# A nanobody against an MPN domain-containing protein

The surface this nanobody covers belongs to an MPN domain-containing protein from a species of Salegentibacter. It takes in a helical face, several largely hydrophobic strand residues, and neighbouring loops, with charged side chains among them. All structures and binding effects described here come from computation, and none has been measured at the bench.

Target sequence: MVDIKIVIKNALEKLASSLILVHNHPSGNAKPGENDKVQTRLLKEAAALFDISLLDHLIIAGDEYFSFADDGLI

Starting nanobody: QVQLQESGGGLVQPGGSLRLSCAASGSILSDNLMGWYRQTPGNQRELVATIFSTGASKYADSLKGRFTISRENAENTVYLQMNSLKPEDTAIYYCKYGDIEFGVILISYWGQGTQVTVSS

Predicted complex (target, then binder):
Amino acid sequence: MVDIKIVIKNALEKLASSLILVHNHPSGNAKPGENDKVQTRLLKEAAALFDISLLDHLIIAGDEYFSFADDGLI
Amino acid sequence: QVQLQESGGGLVQPGGSLRLSCAASGSILSDNLMGWYRQTPGNQRELVATIFSTGASKYADSLKGRFTISRENAENTVYLQMNSLKPEDTAIYYCKYGDIEFGVILISYWGQGTQVTVSS
Repeated sequence: MVDIKIVIKNALEKLASSLILVHNHPSGNAKPGENDKVQTRLLKEAAALFDISLLDHLIIAGDEYFSFADDGLI
Repeated sequence: QVQLQESGGGLVQPGGSLRLSCAASGSILSDNLMGWYRQTPGNQRELVATIFSTGASKYADSLKGRFTISRENAENTVYLQMNSLKPEDTAIYYCKYGDIEFGVILISYWGQGTQVTVSS
């Protein structure tokens, strides 16, 4: 689960203009769930208020990972 | 804070093979993402392959089967095995590294690039 305030805090402290979210699915299923999609949208909106671009969200599951950007979800 | 040293580029004939290496040094976190991108003149850098420190990997669809990414975590080194090379694979190949902290990559590092030229 993503804690948006921690992500934004760290991005601001490092003066980042972009970020990539990385998330692990221990179940082995790389497909994003509904909560993953909602959190991605919320983080993108929050970061944009500070002129920080959410470039991608990568979900790791086992030997593979899913990219939101590759599937047009970002 | 992170230095990337690429090697293994060069001139090769069509159908040949090359193996690229990229060693990361400096303030390296155990949780990281490394990979290879390539660029031709007038174009944006495009994904070739990426690999997490866990071994999870991804390839550009068009290169799957010909290129294999692997890594040696003890030496923070990533490799790209390129087989059945074609003239269209000619490009500058860049290594990329990103630390993962609190579930995010905020800063990425790029190597200087290594030229790969495929011509008869």

Numbering runs sequentially along each chain, without an antibody scheme. Of the binder's three recognition loops, CDR2 lies against the target from L58 to D70, while CDR3 covers the region from V7 to V22. Each mutant is made from, and compared with, the baseline, meaning the best design so far.

## I105T/L106W

Summary for I105T/L106W: a large predicted setback. In the baseline, CDR3 residue I105 makes a backbone hydrogen bond to target I20 and rests against V22, while binder L106 sits among target N10, A11, K14, A16 and L19. The mutant cannot be placed reliably on the target. Threonine brings polarity to a hydrophobic contact and tryptophan may be too bulky, but their effects cannot be separated.

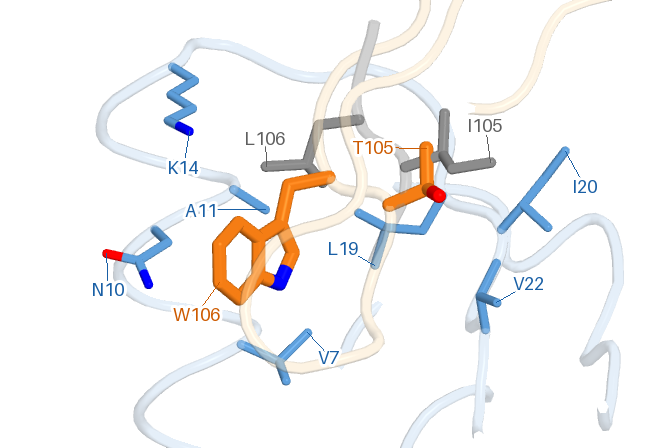
I105T and L106W near target N10, K14, I20 and V22, with old side chains gray, new ones orange and target residues blue. Only one of the repeated predictions is pictured each time, with dashes for its possible hydrogen bonds; the text follows the consensus of the predictions, so the two can differ.

## A56L/I105L

As for A56L/I105L, the binder is predicted to end up binding far worse. The small A56 of CDR2 lies against target D63 and E64, where leucine may fit poorly. At binder position 105, leucine keeps the volume of isoleucine but moves its branch point, which could spoil the fit to target V22. No dependable complex emerges to distinguish these explanations.

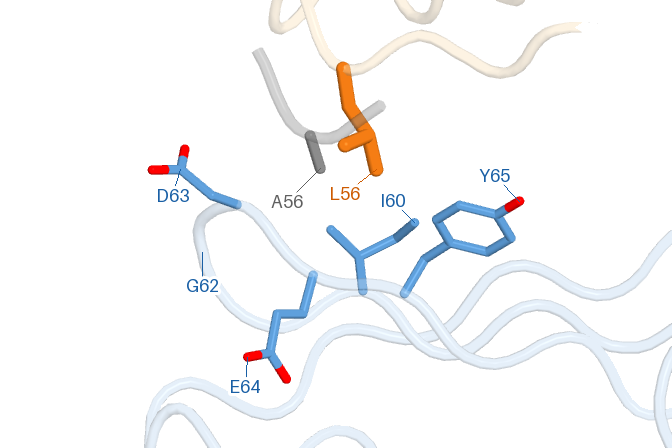
A56L beside target D63, E64 and Y65.

## F102Y

The F102Y mutant brings no real gain or loss in predicted binding. F102 in CDR3 only grazes target N10, and tyrosine grazes V7 and N10. With so little contact, the added hydroxyl seems to matter little, and the baseline keeps phenylalanine.

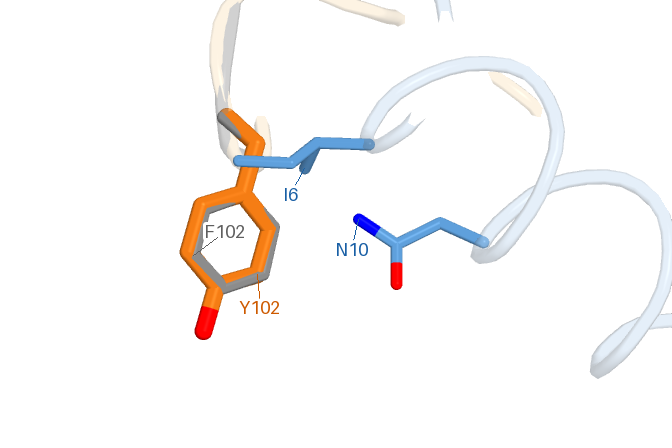
F102Y with target I6 and N10.

## G103Y

Under G103Y, interaction with the target is expected to be disfavoured. This CDR3 position forms a backbone hydrogen bond with target V22 both before and after, and the ring adds no contact. The contacts therefore do not explain the loss, though glycine may allow a backbone shape that is costly for other residues.

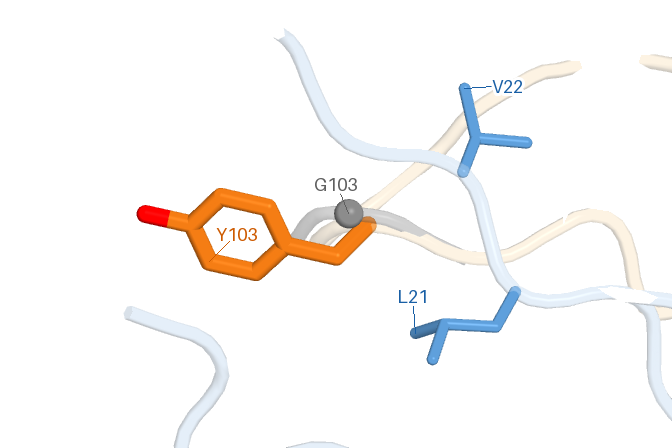
G103Y next to target L21 and V22.

## G55R/G103A/I105L

Incorporating G55R/G103A/I105L is predicted to reduce affinity sharply. G55 in CDR2 only brushes target D63, whereas binder G103 and I105 pair with the backbone of target V22 and I20. The mutant's position on the target is uncertain. Disturbing that pairing is a plausible cause, although the arginine could also contribute.

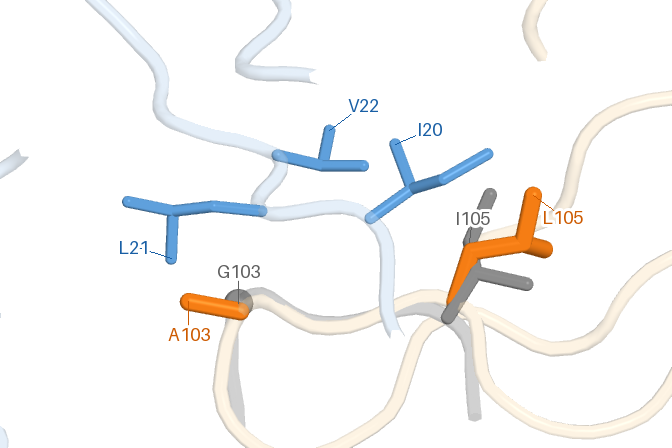
G103A and I105L along target I20, L21 and V22.

## T50S

Carrying T50S, the binder forms a modelled interaction that is stronger than that of the baseline. Both side chains have a hydroxyl, and the hydrogen bond from this CDR2 position to target Y65 survives. Serine also packs against Y65, and binder S57 gains a backbone hydrogen bond to the same residue. Removing a methyl group probably lets the loop settle closer. T50S joins the baseline.

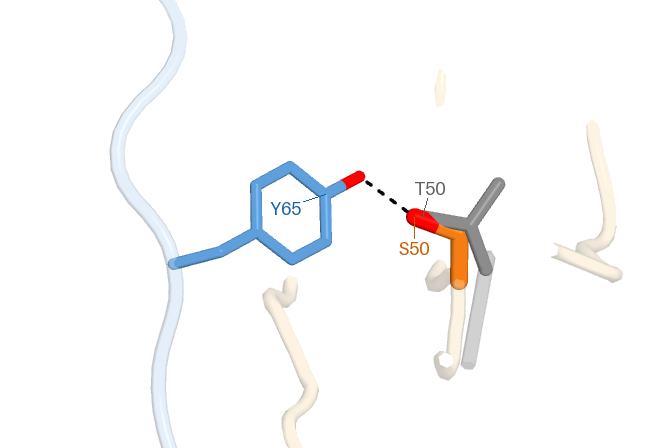
T50S beside target Y65.

## T54N/L106F/S108D

Summary for T54N/L106F/S108D: a predicted improvement. Binder F106 keeps leucine's contacts with target N10, A11, K14 and L19, and trades A16 for V7. Binder N54 and D108 lightly touch target I60 and I20, respectively, where their predecessors have no steady partner. Nearby, binder F102 picks up target I6, and binder V104 exchanges target L21 for L19.

The aromatic ring may cover the helical face better, but this mutant alone cannot assign the credit. All three mutations are carried forward.

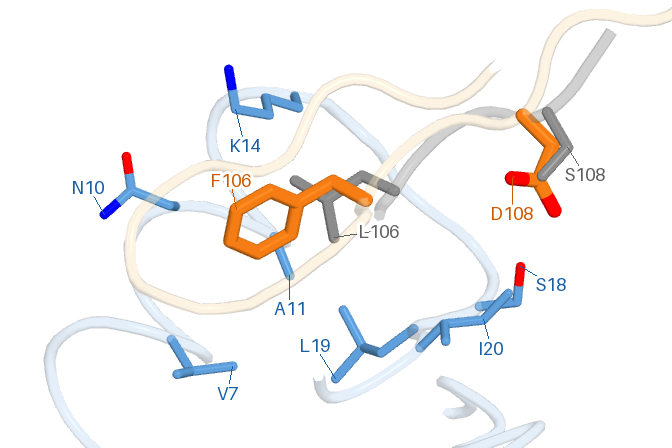
L106F and S108D with target V7, N10, A11, K14, L19 and I20.

## G103M/I105L

As for G103M/I105L, computed binding ends up much worse. Both backbone hydrogen bonds persist, and there are new contacts, including binder M103 with target H23. However, binder positions 105 and 100 both lose their packing against target V22. In CDR2, S57 loses its bond to target Y65 and K58 its contact with target S67. A poor fit in CDR3 appears to unsettle the other loop as well.

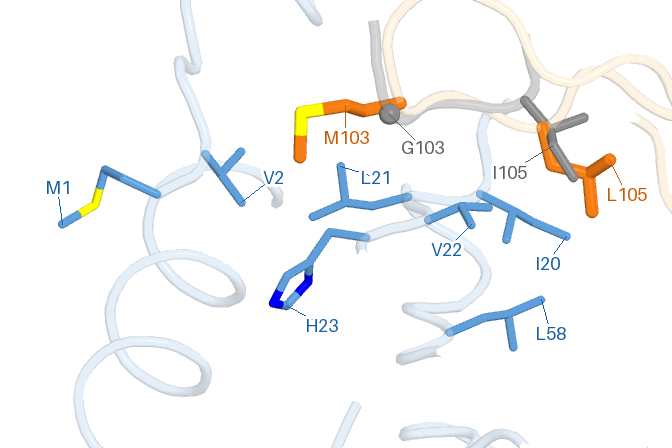
G103M and I105L near target I20, V22 and H23.

## I100V/I107K

The I100V/I107K mutant is a keeper, predicted to bind the target better. In CDR3, the shorter V100 still reaches target V22. Binder I107 only skims target K14, and its lysine replacement has no steady contact. Binder F106 gains target A16, while binder A56 loses target D63 and binder F102 loses target I6 and N10.

These contacts do not readily explain the gain, though lysine may suit a position facing solvent. Both mutations enter the baseline.

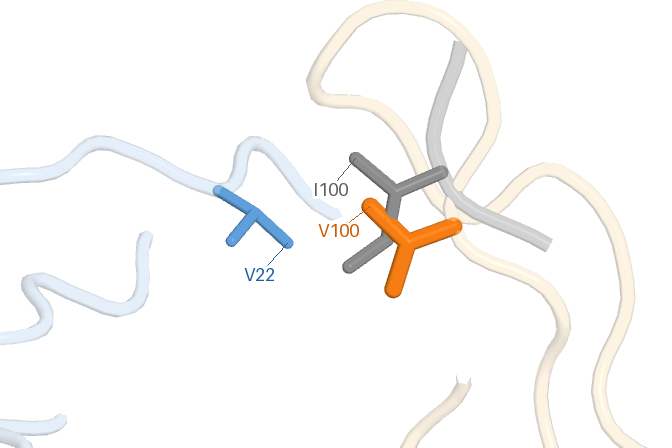
I100V beside target V22.

## A56N/K58N/F106I

Under A56N/K58N/F106I, the modelled interaction is strongly disfavoured. In the baseline binder, A56 touches target E64, K58 lies along target Y65 and S67 and forms a salt bridge with D70, and F106 covers the helical face. The mutant has no trustworthy placement. Losing the lysine's charge or the aromatic ring could each be costly, as could enlarging position 56.

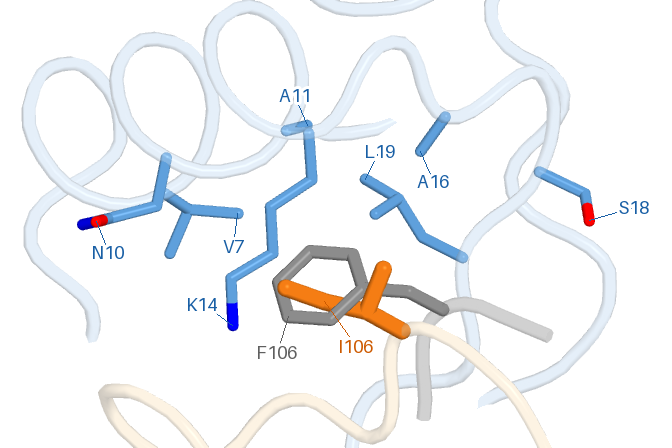
F106I near target N10, A11, K14 and A16.

## L33D/F52L

Incorporating L33D/F52L is expected to reduce affinity greatly. F52 in CDR2 sits on a hydrophobic patch formed by target V22, L58, I60 and Y65, and L33 in CDR1 brushes its edge. The mutant yields no reliable complex. Leucine probably covers less of the patch, and aspartate puts a charge beside it, so either could be responsible.

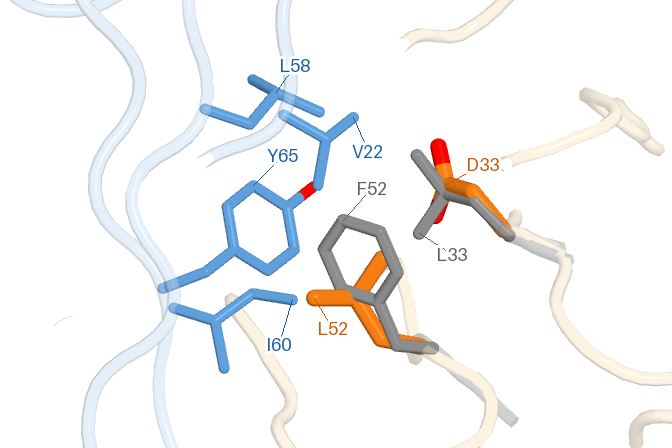
L33D and F52L, laid onto the earlier design's pose, with target V22, L58, I60 and Y65.

## I105V

Carrying I105V, the binder forms an interaction predicted to be far weaker than the baseline's. Valine keeps the backbone hydrogen bond to target I20 but no longer packs against V22. New contacts from binder F102 to target N10 and binder V104 to target L19 do not compensate. This single mutation removes just one carbon, suggesting that the reach to V22 matters greatly.

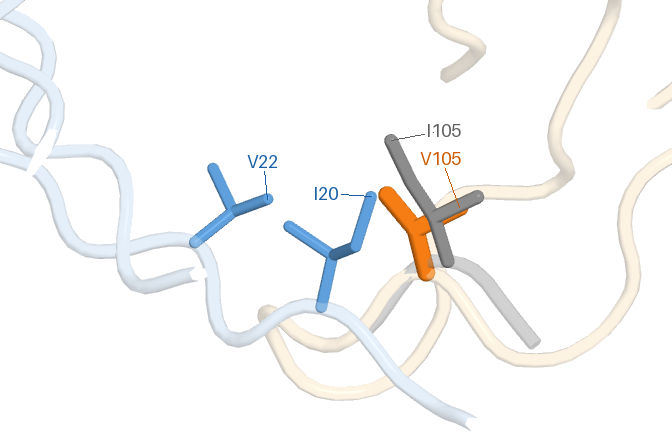
I105V with target I20 and V22.

## F52K/G55L

Summary for F52K/G55L: a severe computed setback. Binder F52 gives way to a charged side chain over the hydrophobic patch, and G55, close to target D63, gains bulk. How the mutant would sit is unclear. Burying lysine is a likely penalty, although the loss of glycine's flexibility may add to it.

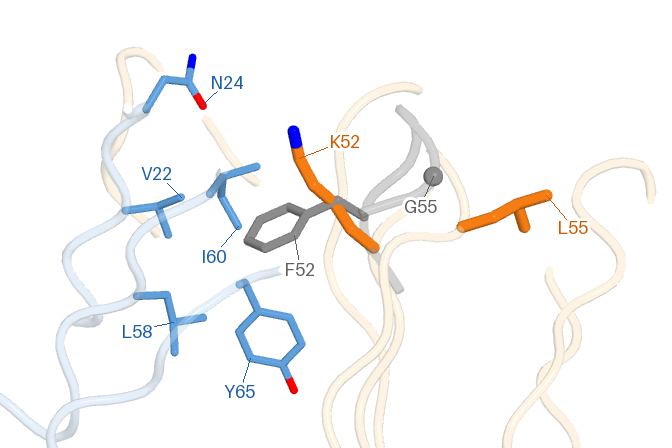
F52K and G55L near target V22, L58, I60 and Y65.

## F106L

As for F106L, the binder ends up with far worse predicted binding. Restoring the original leucine preserves contacts with target N10, A11, K14 and A16 and adds L19. Elsewhere, binder V104 regains target L21, and binder S50 stops packing against target Y65. These changes hardly account for so large a loss, but the reversion isolates position 106 and supports phenylalanine there, perhaps for its broad, flat surface.

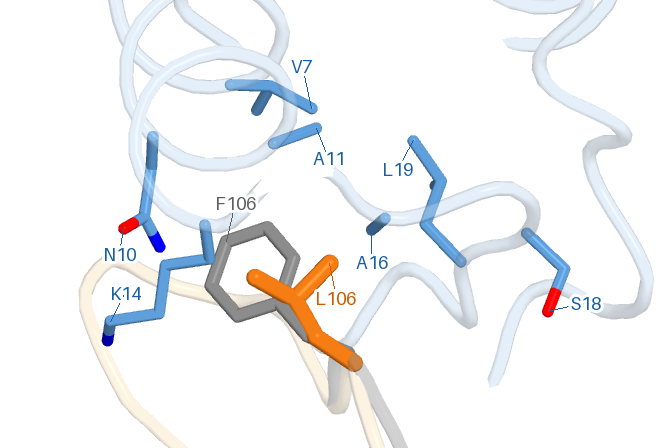
F106L among target N10, A11, K14, A16 and L19.

## F52S

The F52S mutant is one to drop, with much poorer binding expected. Serine is small and polar, a weak substitute for a ring that spans target V22, L58, I60 and Y65, and the model finds no convincing arrangement of the two proteins. With no accompanying mutation, the loss traces to binder position 52 itself.

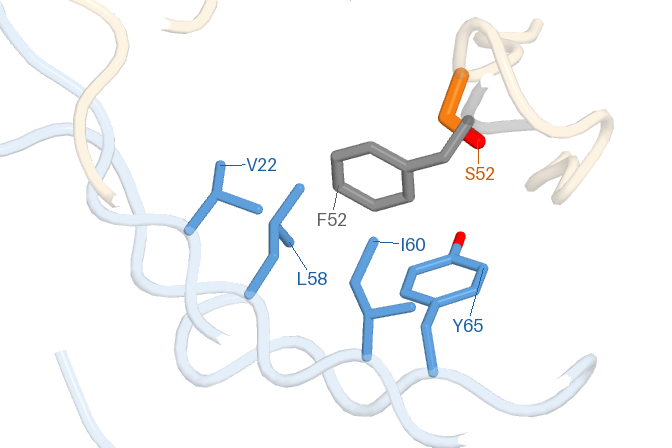
F52S with target V22, L58, I60 and Y65.

## E101D

Under E101D, the predicted interaction is essentially unaffected. Aspartate is shorter than glutamate yet keeps the salt bridge from CDR3 to target K14, presumably because the flexible lysine adjusts. Binder F106 adds a contact with target L19 without evident benefit. The baseline retains E101.

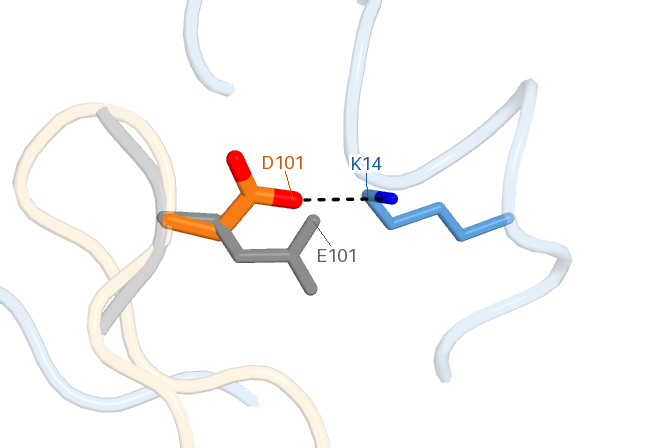
E101D beside target K14.

## S57G

Incorporating S57G is not expected to alter affinity appreciably. This CDR2 residue bonds to target D63 and Y65 through its backbone, and glycine does the same. The serine side chain seems dispensable, but with nothing gained, S57 stays.

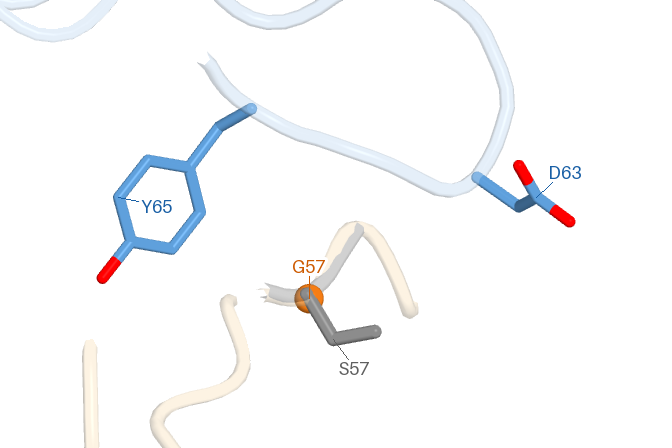
S57G alongside target D63 and Y65.

## What this target wants from a binder

The best design carries T50S/T54N/I100V/L106F/I107K/S108D. It is predicted to bind far better than the starting nanobody, and its interface is modelled with confidence.

Final sequence: QVQLQESGGGLVQPGGSLRLSCAASGSILSDNLMGWYRQTPGNQRELVASIFSNGASKYADSLKGRFTISRENAENTVYLQMNSLKPEDTAIYYCKYGDVEFGVIFKDYWGQGTQVTVSS

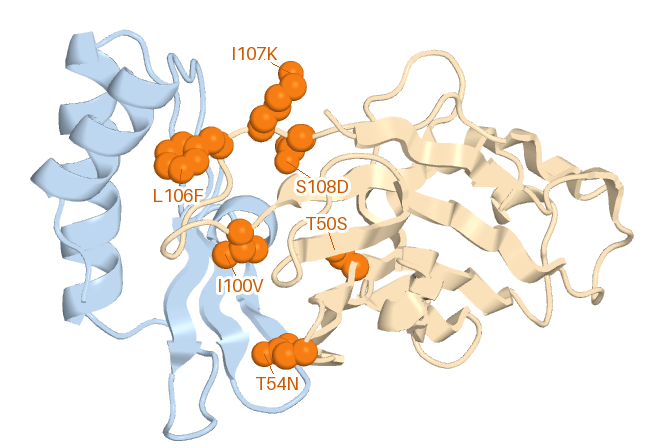
The whole final complex, with the target pale blue, the binder pale orange and side chains that differ from the start as orange spheres.

The predictions favour closely fitted hydrophobic side chains at three binder positions. Phenylalanine at 52 covers target V22, L58, I60 and Y65, isoleucine at 105 reaches target V22, and phenylalanine at 106 lies against the helix around target N10, A11 and K14. Even conservative replacements such as I105V and F106L carry large predicted costs.

Around these anchors, the favoured design pairs backbone with backbone: binder S57 with target D63 and Y65, and binder G103 and I105 with target V22 and I20. Serine or glycine serves at 57, while glycine is the safest choice at 103. Serine is preferred to threonine at 50, next to target Y65. Either acidic residue at 101 complements target K14, and lysine at 58 complements target D70, although its contribution is never tested alone. Likewise, binder N54, V100, K107 and D108 are supported only in combination.

The predictions argue against shrinking the hydrophobic anchors, making them polar, or adding bulk at 103. They favour keeping that core and its backbone hydrogen bonds intact while making modest changes around it.